# Designing an antibody against ThiS

The target is the bacterial thiamine biosynthesis protein ThiS.

Target sequence: MQVNGQDHTHQEGLTLFGLLNQFGIAKERVAVMVNDQIYPAGQLEDVVLQPDDVIEIVKAMQGG

Starting antibody Fv, numbered sequentially along each chain: VH: EVQLQQSGAELVKPGASVKLSCKASGYTFTSYYMYWVKQRPGQGPEWIGEIDPKTGDTKFNEKFKSKATLTVDKSSSTAYIQLSSLTSEDSAVYYCSSFGLTGLRFDMSNYWGQGTTLTVSS VL: DVVMTQTPKFLLVSAGDRVTITCKASQSVARLVAWYQQKPGQSPKLLIYYAKYRQTGVPDRFTGSGYGTDFTFTISAVQAEDLAVYFCQQDNFFTSTFGGGTKLEIK

The predicted pose of the binder on its target:
Amino acid sequence: MQVNGQDHTHQEGLTLFGLLNQFGIAKERVAVMVNDQIYPAGQLEDVVLQPDDVIEIVKAMQGG
Amino acid sequence: EVQLQQSGAELVKPGASVKLSCKASGYTFTSYYMYWVKQRPGQGPEWIGEIDPKTGDTKFNEKFKSKATLTVDKSSSTAYIQLSSLTSEDSAVYYCSSFGLTGLRFDMSNYWGQGTTLTVSS
Amino acid sequence: DVVMTQTPKFLLVSAGDRVTITCKASQSVARLVAWYQQKPGQSPKLLIYYAKYRQTGVPDRFTGSGYGTDFTFTISAVQAEDLAVYFCQQDNFFTSTFGGGTKLEIK
């Protein structure tokens, strides 16, 4: 799978929150796109990731 | 109105340290990552690093990891960069910049301070 | 480290011309590229984020495109007030890198 344009090793059963934990990322501080599915900051859902998933993790702002 | 107000110009001698400030107003300080950027005349900007104002967690460009220290004071909504062991190569304009994506619409918010000129001169 | 190679370094054009600026990343950064305008004596201003999205208040003549390593920024009909230096930036969440800049002058 790819994370922000880089290859990343997939492990069976890896979830989005599991991936964020591997990077030390607080899920409240990011928005994520998994393929064409957008998860806004504060609305992340813990989904199971697939080996061919394309994931984009971006810095998020709480609304102003 | 969102504002990032940076401290005034500094003239310092080689080998010294300096601490520059960036005071945020008009938004929730702990909701945005704070970046620091170095820009020398005639050169492109360089990302120094970032700090998460809520946690104090930092990331650095490897080039600046031993040069720069990033801190925040949440009570005053102020970010700081300390630059150590100054040389003429550190003479530049230093910007703070806050970045964030709103969670509701995937919209980017980006604010910049006015910049602080640092001159390192013998 | 991701290197952003920006070309050209300098453009002299007439009002109404189409301007194209490119950035090439040394490795894939997906769509995580922004474009900034810096007018003389001013701080940078965000124009384009995530390769193609225009920031609020940015005129339609400014567009961006690209994915992976090759990114393009275009001004469809340059105006006198577009005199500035333009920068690309990648931000892959772990590090950030700017391009060297393009100085745009209008005759």
């Amino acid at each position: 799978m790819q994370v922000n344009g880089q290859d990343h090793t997939h492990q069976e059963g890896l979830t989005l929150f599991g991936l964020l934990n591997q990077f030390g990322i607080a899920k409240e501080r990011v928005a994520v796109m998994v393929n064409d599915q957008i998860y806004p900051a504060g609305q992340l859902e813990d989904v199971v990731l697939q080996p061919d998933d394309v994931i984009e993790i971006v810095k998020a702002m709480q609304g102003g | 109105e969102v504002q990032l107000q940076q401290s005034g110009a500094e003239l310092v001698k080689p080998g010294a340290s300096v601490k520059l400030s960036c005071k945020a107003s008009g938004y929730t300080f702990t909701s945005y990552y704070m970046y620091w950027v170095k820009q020398r005349p005639g050169q492109g900007p360089e990302w120094i690093g970032e700090i998460d104002p809520k946690t104090g967690d930092t990331k650095f460009n490897e080039k600046f990891k031993s040069k720069a220290t990033l801190t925040v004071d949440k009570s005053s909504s102020t970010a700081y960069i300390q630059l150590s062991s100054l040389t003429s190569e550190d003479s530049a304009v230093y910007y703070c910049s806050s970045f964030g994506l709103t969670g509701l619409r995937f919209d980017m918010s980006n604010y910049w301070g006015q910049g602080t000129t640092l001159t390192v001169s013998s | 480290d991701v290197v952003m190679t920006q070309t050209p370094k300098f453009l002299l054009v007439s009002a109404g011309d189409r301007v194209t600026i490119t950035c090439k990343a040394s490795q894939s950064v997906a769509r995580l590229v922004a474009w900034y305008q810096q007018k003389p004596g001013q701080s940078p201003k965000l124009l384009i984020y995530y390769a193609k999205y225009r920031q609020t208040g940015v005129p339609d003549r400014f567009t961006g495109s690209g994915y992976g390593t090759d990114f393009t920024f275009t001004i469809s009909a340059v105006q006198a007030e577009d005199l500035a230096v333009y920068f690309c930036q990648q931000d892959n969440f772990f590090t950030s890198t700017f391009g060297g800049g393009t100085k745009l002058e209008i005759k």

All structures and mutation effects described here come from computation, and none has been measured in the laboratory.

## Step 1

Problem: Heavy K54 (CDR-H2) grazes target R29, and light A30 (CDR-L1) rests against target E56. What do heavy K54Y and light A30S do together?

Solution: The pair ranks better and becomes the baseline, the design on which further mutations are made. Light S30 hydrogen-bonds to target E56 and touches N4, while heavy Y54 remains marginal. The new bond may help, as may removing a positive charge near target R29.

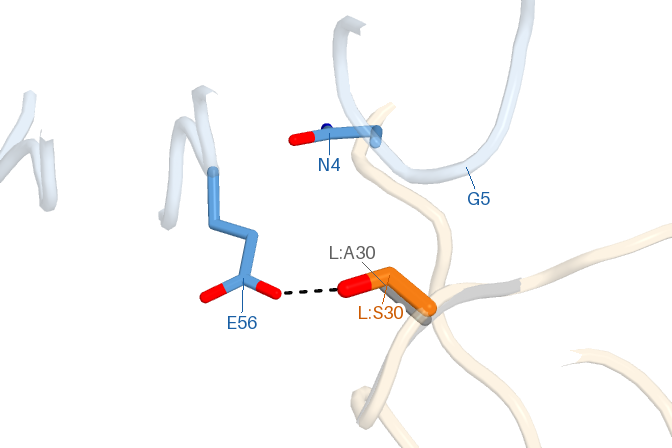
Light A30S near target N4, G5 and E56, with the old side chain gray, the new one orange and target residues blue. Here and below, any dashes link polar atoms that lie close in one sampled model; the description keeps to bonds found in a majority of the models.

## Step 2

Problem: Heavy F106 (CDR-H3) lies against target M33 and I38, and light L32 (CDR-L1) against target N4. How do heavy F106I and light L32Y fare?

Solution: They are predicted to be strongly deleterious and are dropped. The complex cannot be modelled reliably, so there are no new contacts to explain why.

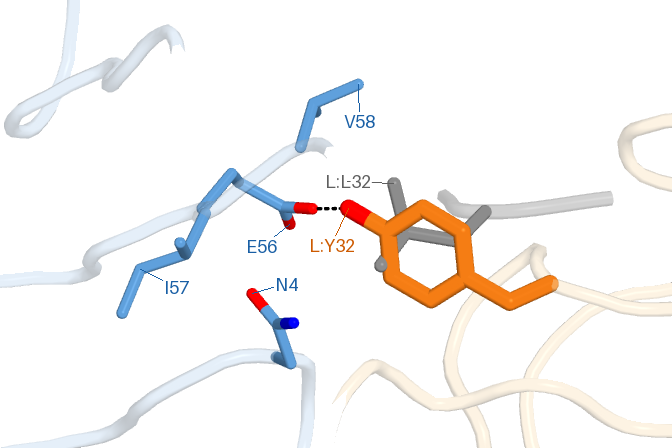
Light L32Y with target N4, E56, I57 and V58.

## Step 3

Problem: Heavy Y33 (CDR-H1) leans on target K59. What happens when heavy Y33F removes its hydroxyl?

Solution: The mutation is predicted to be neutral, and the baseline stands. Phenylalanine keeps the contact, suggesting that the ring matters more than the hydroxyl.

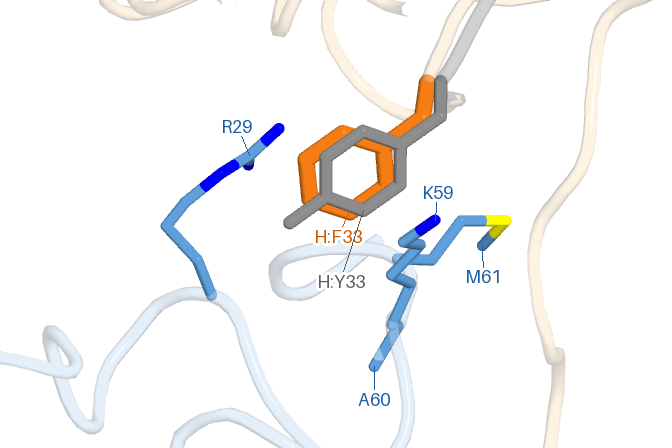
Heavy Y33F with target R29, K59, A60 and M61.

## Step 4

Problem: Heavy Y33 contacts target K59, and heavy L104 (CDR-H3) contacts target P40 and Q43. What follows from heavy Y33W and L104V?

Solution: They are expected to enhance affinity, and both are kept. Heavy W33 spans target R29 and K59, while the shorter V104 only brushes its neighbours. The broad indole, well suited to lying along long basic side chains, may supply the gain, but it is not tested alone.

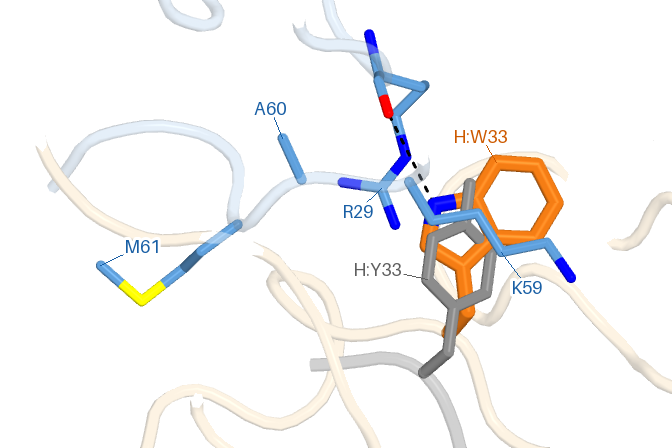
Heavy Y33W with target R29, K59, A60 and M61.

## Step 5

Problem: Heavy T102 (CDR-H3) touches target M61, and light D91 (CDR-L3) forms a salt bridge with target K59. What is the effect of heavy T102S with light D91T?

Solution: The design ranks far worse and is discarded. Light T91 makes no lasting contact, and heavy S102 hardly reaches target M61. Nearby, light N92 loses its backbone bond to target N4, and light F93 leaves target V58. The missing salt bridge is a likely cause, though either mutation could contribute.

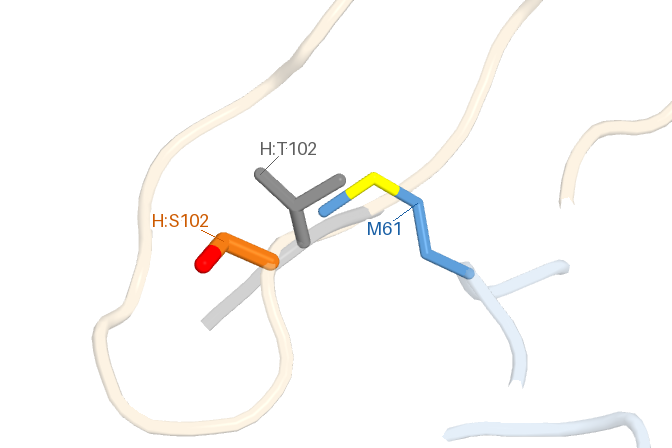
Heavy T102S with target M61.

## Step 6

Problem: Light F93 (CDR-L3) sits among target I25, V30, I57, V58 and K59. Heavy V104 skims target P40 and Q43, while heavy D57 (CDR-H2) and light K52 (CDR-L2) lack stable contacts. How do heavy D57N and V104R perform with light K52S and F93Y?

Solution: The set is predicted to be beneficial, and all four enter the baseline. Light Y93 retains only target I25, V30 and K59, and the other mutated residues gain no contacts. Elsewhere, hydrogen bonds form from heavy S31 to target R29 and from heavy W33 to target A60, and light Y50 shifts from target V58 to M33. The benefit may be indirect and cannot be assigned to one mutation.

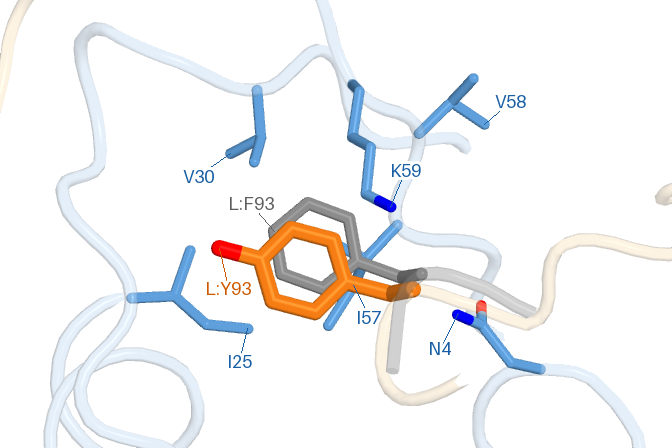
Light F93Y with target I25, V30, I57, V58 and K59.

## Step 7

Problem: Light D91 pairs with the positive charge of target K59. What does light D91A do alone?

Solution: It is expected to reduce affinity sharply, so the aspartate stays. The salt bridge disappears, along with the backbone bond between heavy L101 and target K59, and added contacts from heavy E50 and light L32 do not compensate. Together with step 5, this suggests that the carboxylate holds the target lysine in place.

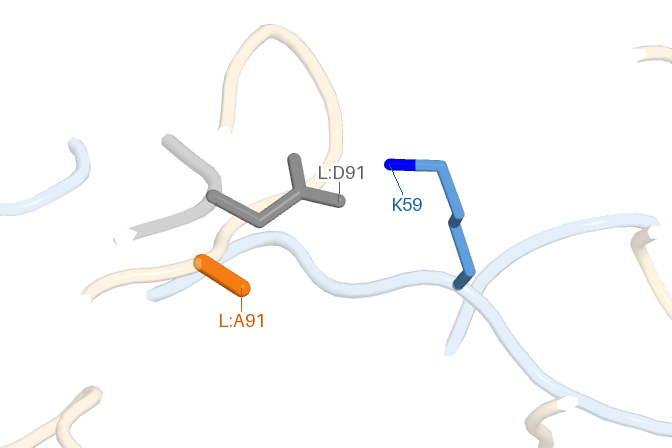
Light D91A with target K59.

## Step 8

Problem: Heavy S31 (CDR-H1) touches target M61 and hydrogen-bonds with R29 and Q62. How does heavy S31D compare?

Solution: It ranks about the same and is not adopted. Aspartate keeps the contacts with target R29 and M61 but loses the bonds to Q62, and heavy W33 also sheds contacts. These losses do not explain the unchanged ranking.

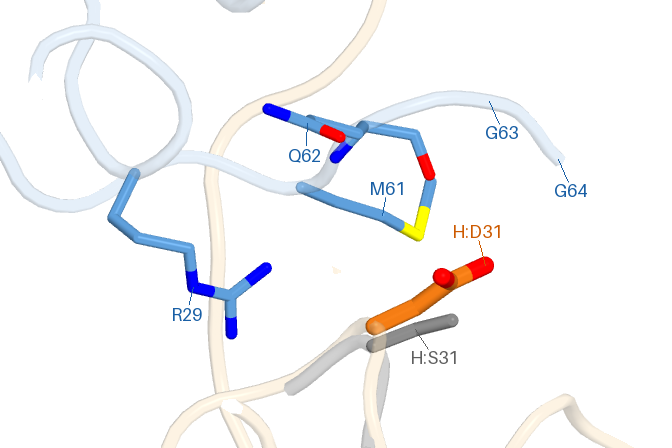
Heavy S31D with target R29, M61 and Q62.

## Step 9

Problem: Heavy R104 lies at the fringe of target P40 and Q43. What comes of heavy R104K?

Solution: The swap is predicted to be neutral, leaving the baseline unchanged. Lysine is equally peripheral and carries the same charge, which probably makes the two interchangeable here.

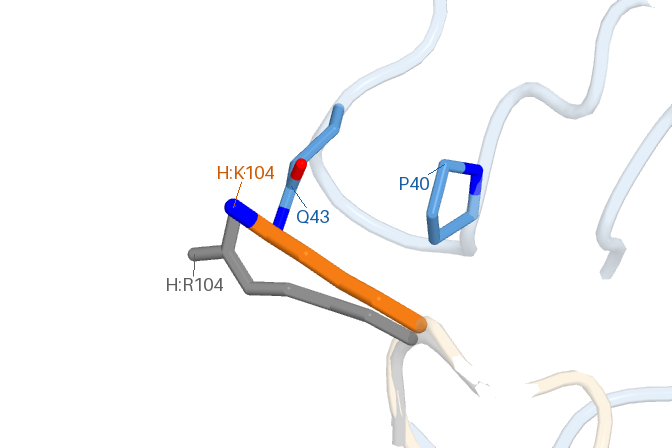
Heavy R104K with target P40 and Q43.

## Step 10

Problem: In CDR-H3, heavy L101 contacts target V58 and A60 and pairs its backbone with K59 and M61, while heavy G103 grazes target P40. What do heavy L101P and G103Y do?

Solution: The pair ranks worse and is set aside. Heavy Y103 reaches target A41, but heavy P101 loses the backbone bond to target K59 and the contact with V58. Proline has no amide hydrogen to donate, which plausibly accounts for part of the cost.

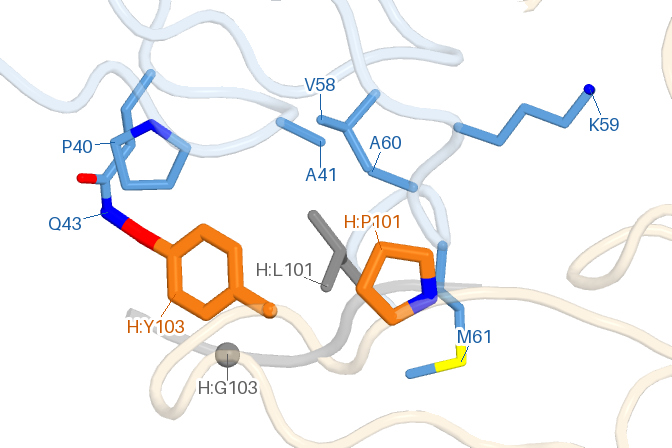
Heavy L101P and G103Y with target P40, A41, V58, K59 and M61.

## Step 11

Problem: Heavy F99 (CDR-H3) flanks target K59, and light S30 touches target N4 and hydrogen-bonds to E56. What results from heavy F99T with light S30R?

Solution: They are predicted to be highly deleterious, and neither is kept. Light R30 gains a salt bridge to target E56, but heavy T99 disengages, heavy F106 leaves target M33, and light S28 loses its bond to target G5. The new charge pair apparently cannot offset these losses.

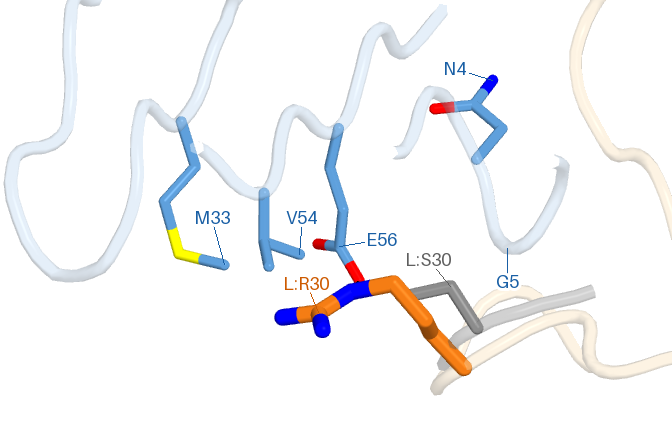
Light S30R with target N4, G5 and E56.

## Step 12

Problem: Heavy L101 meets target V58 and A60, heavy T102 meets target M61, and light F94 (CDR-L3) meets target F23. How do heavy L101Q and T102N fare with light F94L?

Solution: They are expected to reduce affinity, so the baseline holds. Heavy Q101 preserves the backbone pairing but leaves target A60, and neither heavy N102 nor light L94 stays in contact. Diminished nonpolar packing is the likely reason.

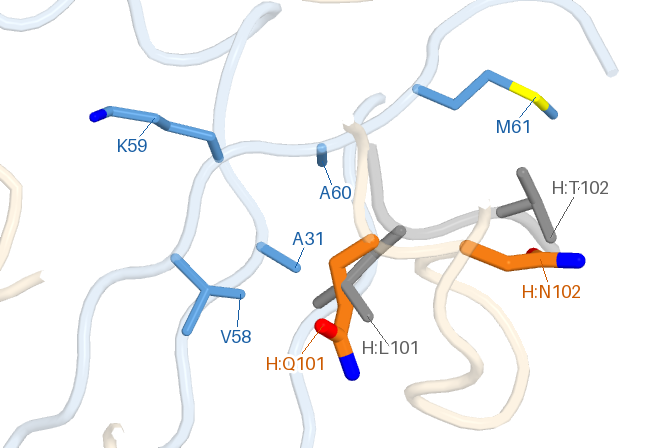
Heavy L101Q and T102N with target V58, K59, A60 and M61.

## Step 13

Problem: In CDR-L1, light Q27 rests on target Q6, and light R31 forms salt bridges with target D36 and E56. What happens with light Q27N and R31N?

Solution: The result ranks far worse and is not carried forward. The asparagines scarcely reach target Q6 and E56, and the salt bridges vanish. This acidic patch seems to favor a long, positive side chain, although the mutations are not separated.

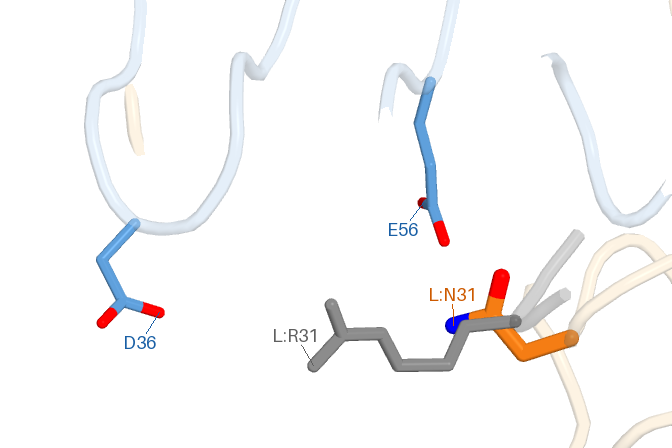
Light R31N with target D36 and E56.

## Step 14

Problem: Heavy S31 bonds with target R29 and Q62, and light R31 with target D36 and E56. Light Y50 (CDR-L2) contacts target M33 and E56, and light F94 contacts target F23. What is the effect of heavy S31T with light R31Y, Y50R and F94D?

Solution: The combination is expected to reduce affinity greatly and is rejected. Light R50 forms a salt bridge with target E56, but those from light position 31 are gone. Heavy T31 loses target Q62, and light D94 loses target F23. Replacing aromatic rings with charges beside nonpolar target residues probably adds to the cost.

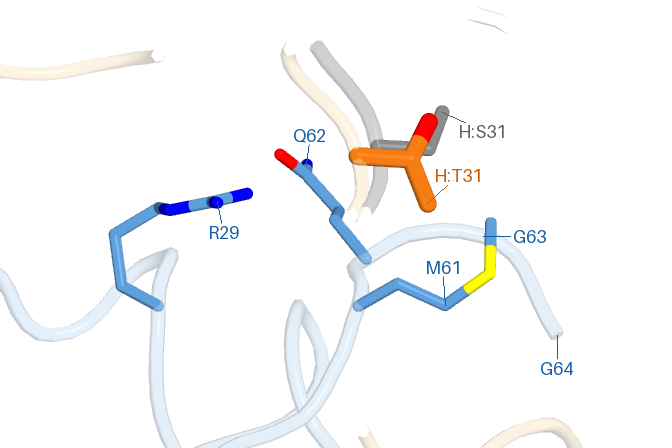
Heavy S31T with target R29, M61 and Q62.

## Step 15

Problem: Heavy T102 sits against target M61. What does heavy T102D change?

Solution: It is predicted to be beneficial and joins the baseline. Aspartate keeps the same contact, while heavy R104 settles onto target P40, and heavy E50 and light Y93 add contacts with target K59. Some packing on target A60 and M61 is lost elsewhere. The gain belongs to this mutation, but may arise through adjustments around it.

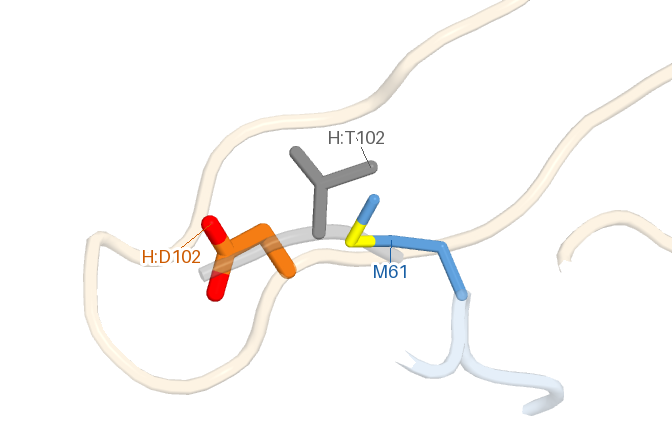
Heavy T102D with target M61.

## Step 16

Problem: Heavy Y54 now lies against target R29, and heavy D102 against target M61. How do heavy Y54R and D102V compare?

Solution: They rank worse, and the baseline is retained. Heavy R54 touches target Q62 but brings a positive charge close to R29, while heavy V102 still meets target M61. Charge repulsion and removal of the favorable aspartate may both contribute.

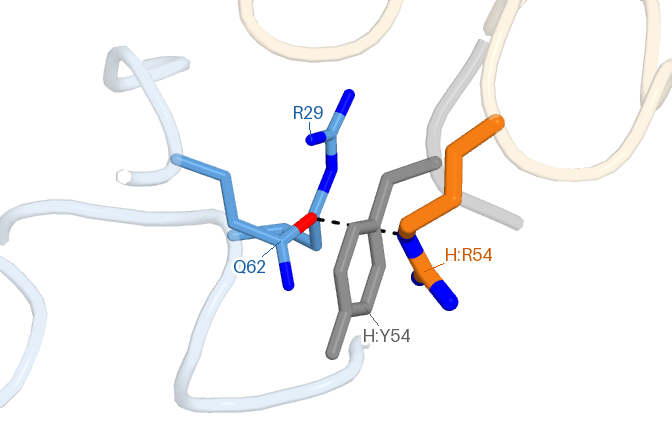
Heavy Y54R with target R29 and Q62.

## Step 17

Problem: Heavy F99 touches target K59, heavy L101 runs along target V58, K59 and M61, and heavy G103 skims target I38 and P40. Light R31 pairs with target D36. What follows from heavy F99L, L101N and G103K with light R31K?

Solution: The set is predicted to be strongly deleterious and is dropped. Heavy N101 keeps the backbone pairing, heavy K103 bonds to target Q62, and light K31 preserves the salt bridge. However, heavy L99 loses target K59. As in step 11, the missing ring is a plausible cause, though never isolated.

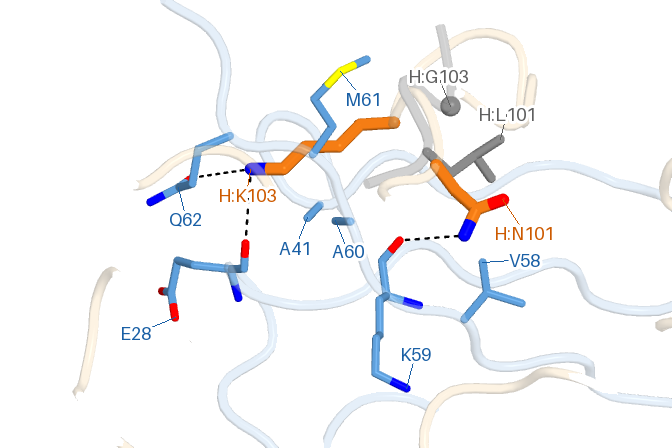
Heavy L101N and G103K with target V58, K59, M61 and Q62.

## Step 18

Problem: Heavy S31 bonds with target R29 and Q62, heavy Y54 contacts target R29, and heavy R104 contacts target P40. What do heavy S31D, Y54G and R104K do together?

Solution: They are expected to enhance affinity and are all kept. Heavy G54 makes no stable contact, while heavy D31 lies against target Q62 and keeps a backbone bond to it. Heavy K104 and G103 bond to the backbones of target G63 and G64, respectively. Heavy S31D and R104K are each neutral on an earlier baseline, so closer engagement of the target's tail may depend on the combination or on heavy D102.

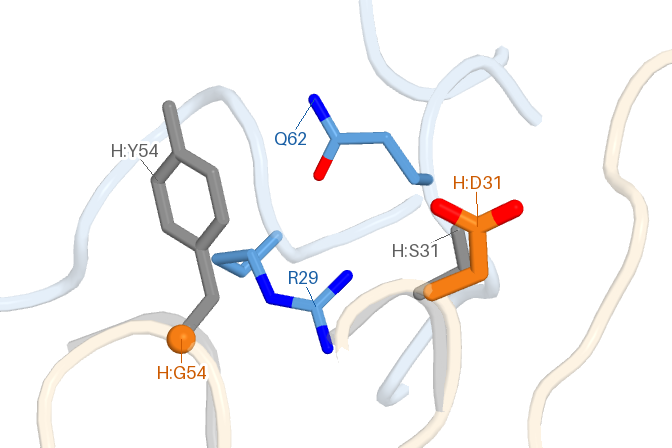
Heavy S31D and Y54G with target R29 and Q62.

## The final design

The design from step 18 is the best overall and ranks far better than the start. It carries heavy S31D, Y33W, K54G, D57N, T102D and L104K, with light A30S, K52S and F93Y.

Final sequence: VH: EVQLQQSGAELVKPGASVKLSCKASGYTFTDYWMYWVKQRPGQGPEWIGEIDPGTGNTKFNEKFKSKATLTVDKSSSTAYIQLSSLTSEDSAVYYCSSFGLDGKRFDMSNYWGQGTTLTVSS VL: DVVMTQTPKFLLVSAGDRVTITCKASQSVSRLVAWYQQKPGQSPKLLIYYASYRQTGVPDRFTGSGYGTDFTFTISAVQAEDLAVYFCQQDNYFTSTFGGGTKLEIK

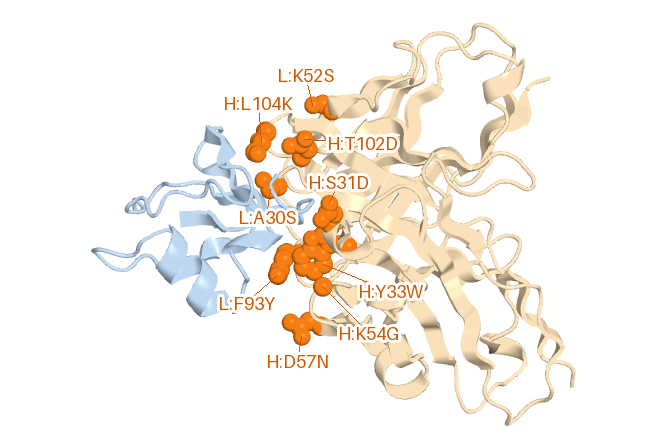
The final complex, with the target pale blue, the binder pale orange and side chains that differ from the start as orange spheres.

## What does ThiS want from a binder?

The predictions favor surrounding target K59 with acids, light D91 and heavy E50, and with aromatic rings, heavy W33, heavy F99 and light Y93. Light D91 has the clearest support, since replacing it alone is predicted to be very costly. In CDR-H3, they favor aspartate at heavy 102 and a backbone at heavy 101 that can pair with target K59 and M61. Hydrogen bonds to the target's tail, Q62 to G64, may add to this.

Around that core, the preferred designs match local chemistry. Light S30 donates a hydrogen bond to target E56, light R31 pairs with target D36, and heavy D52 pairs with target R29. Phenylalanines cover nonpolar patches, with heavy F106 on target M33 and I38 and light F94 on target F23.

The predictions argue against removing the charge at light 91. With less certainty, because the mutations come in groups, they also disfavor an uncharged residue at light 31, a positive one at heavy 54, proline at heavy 101, and loss of the rings at heavy 99, heavy 106 or light 94.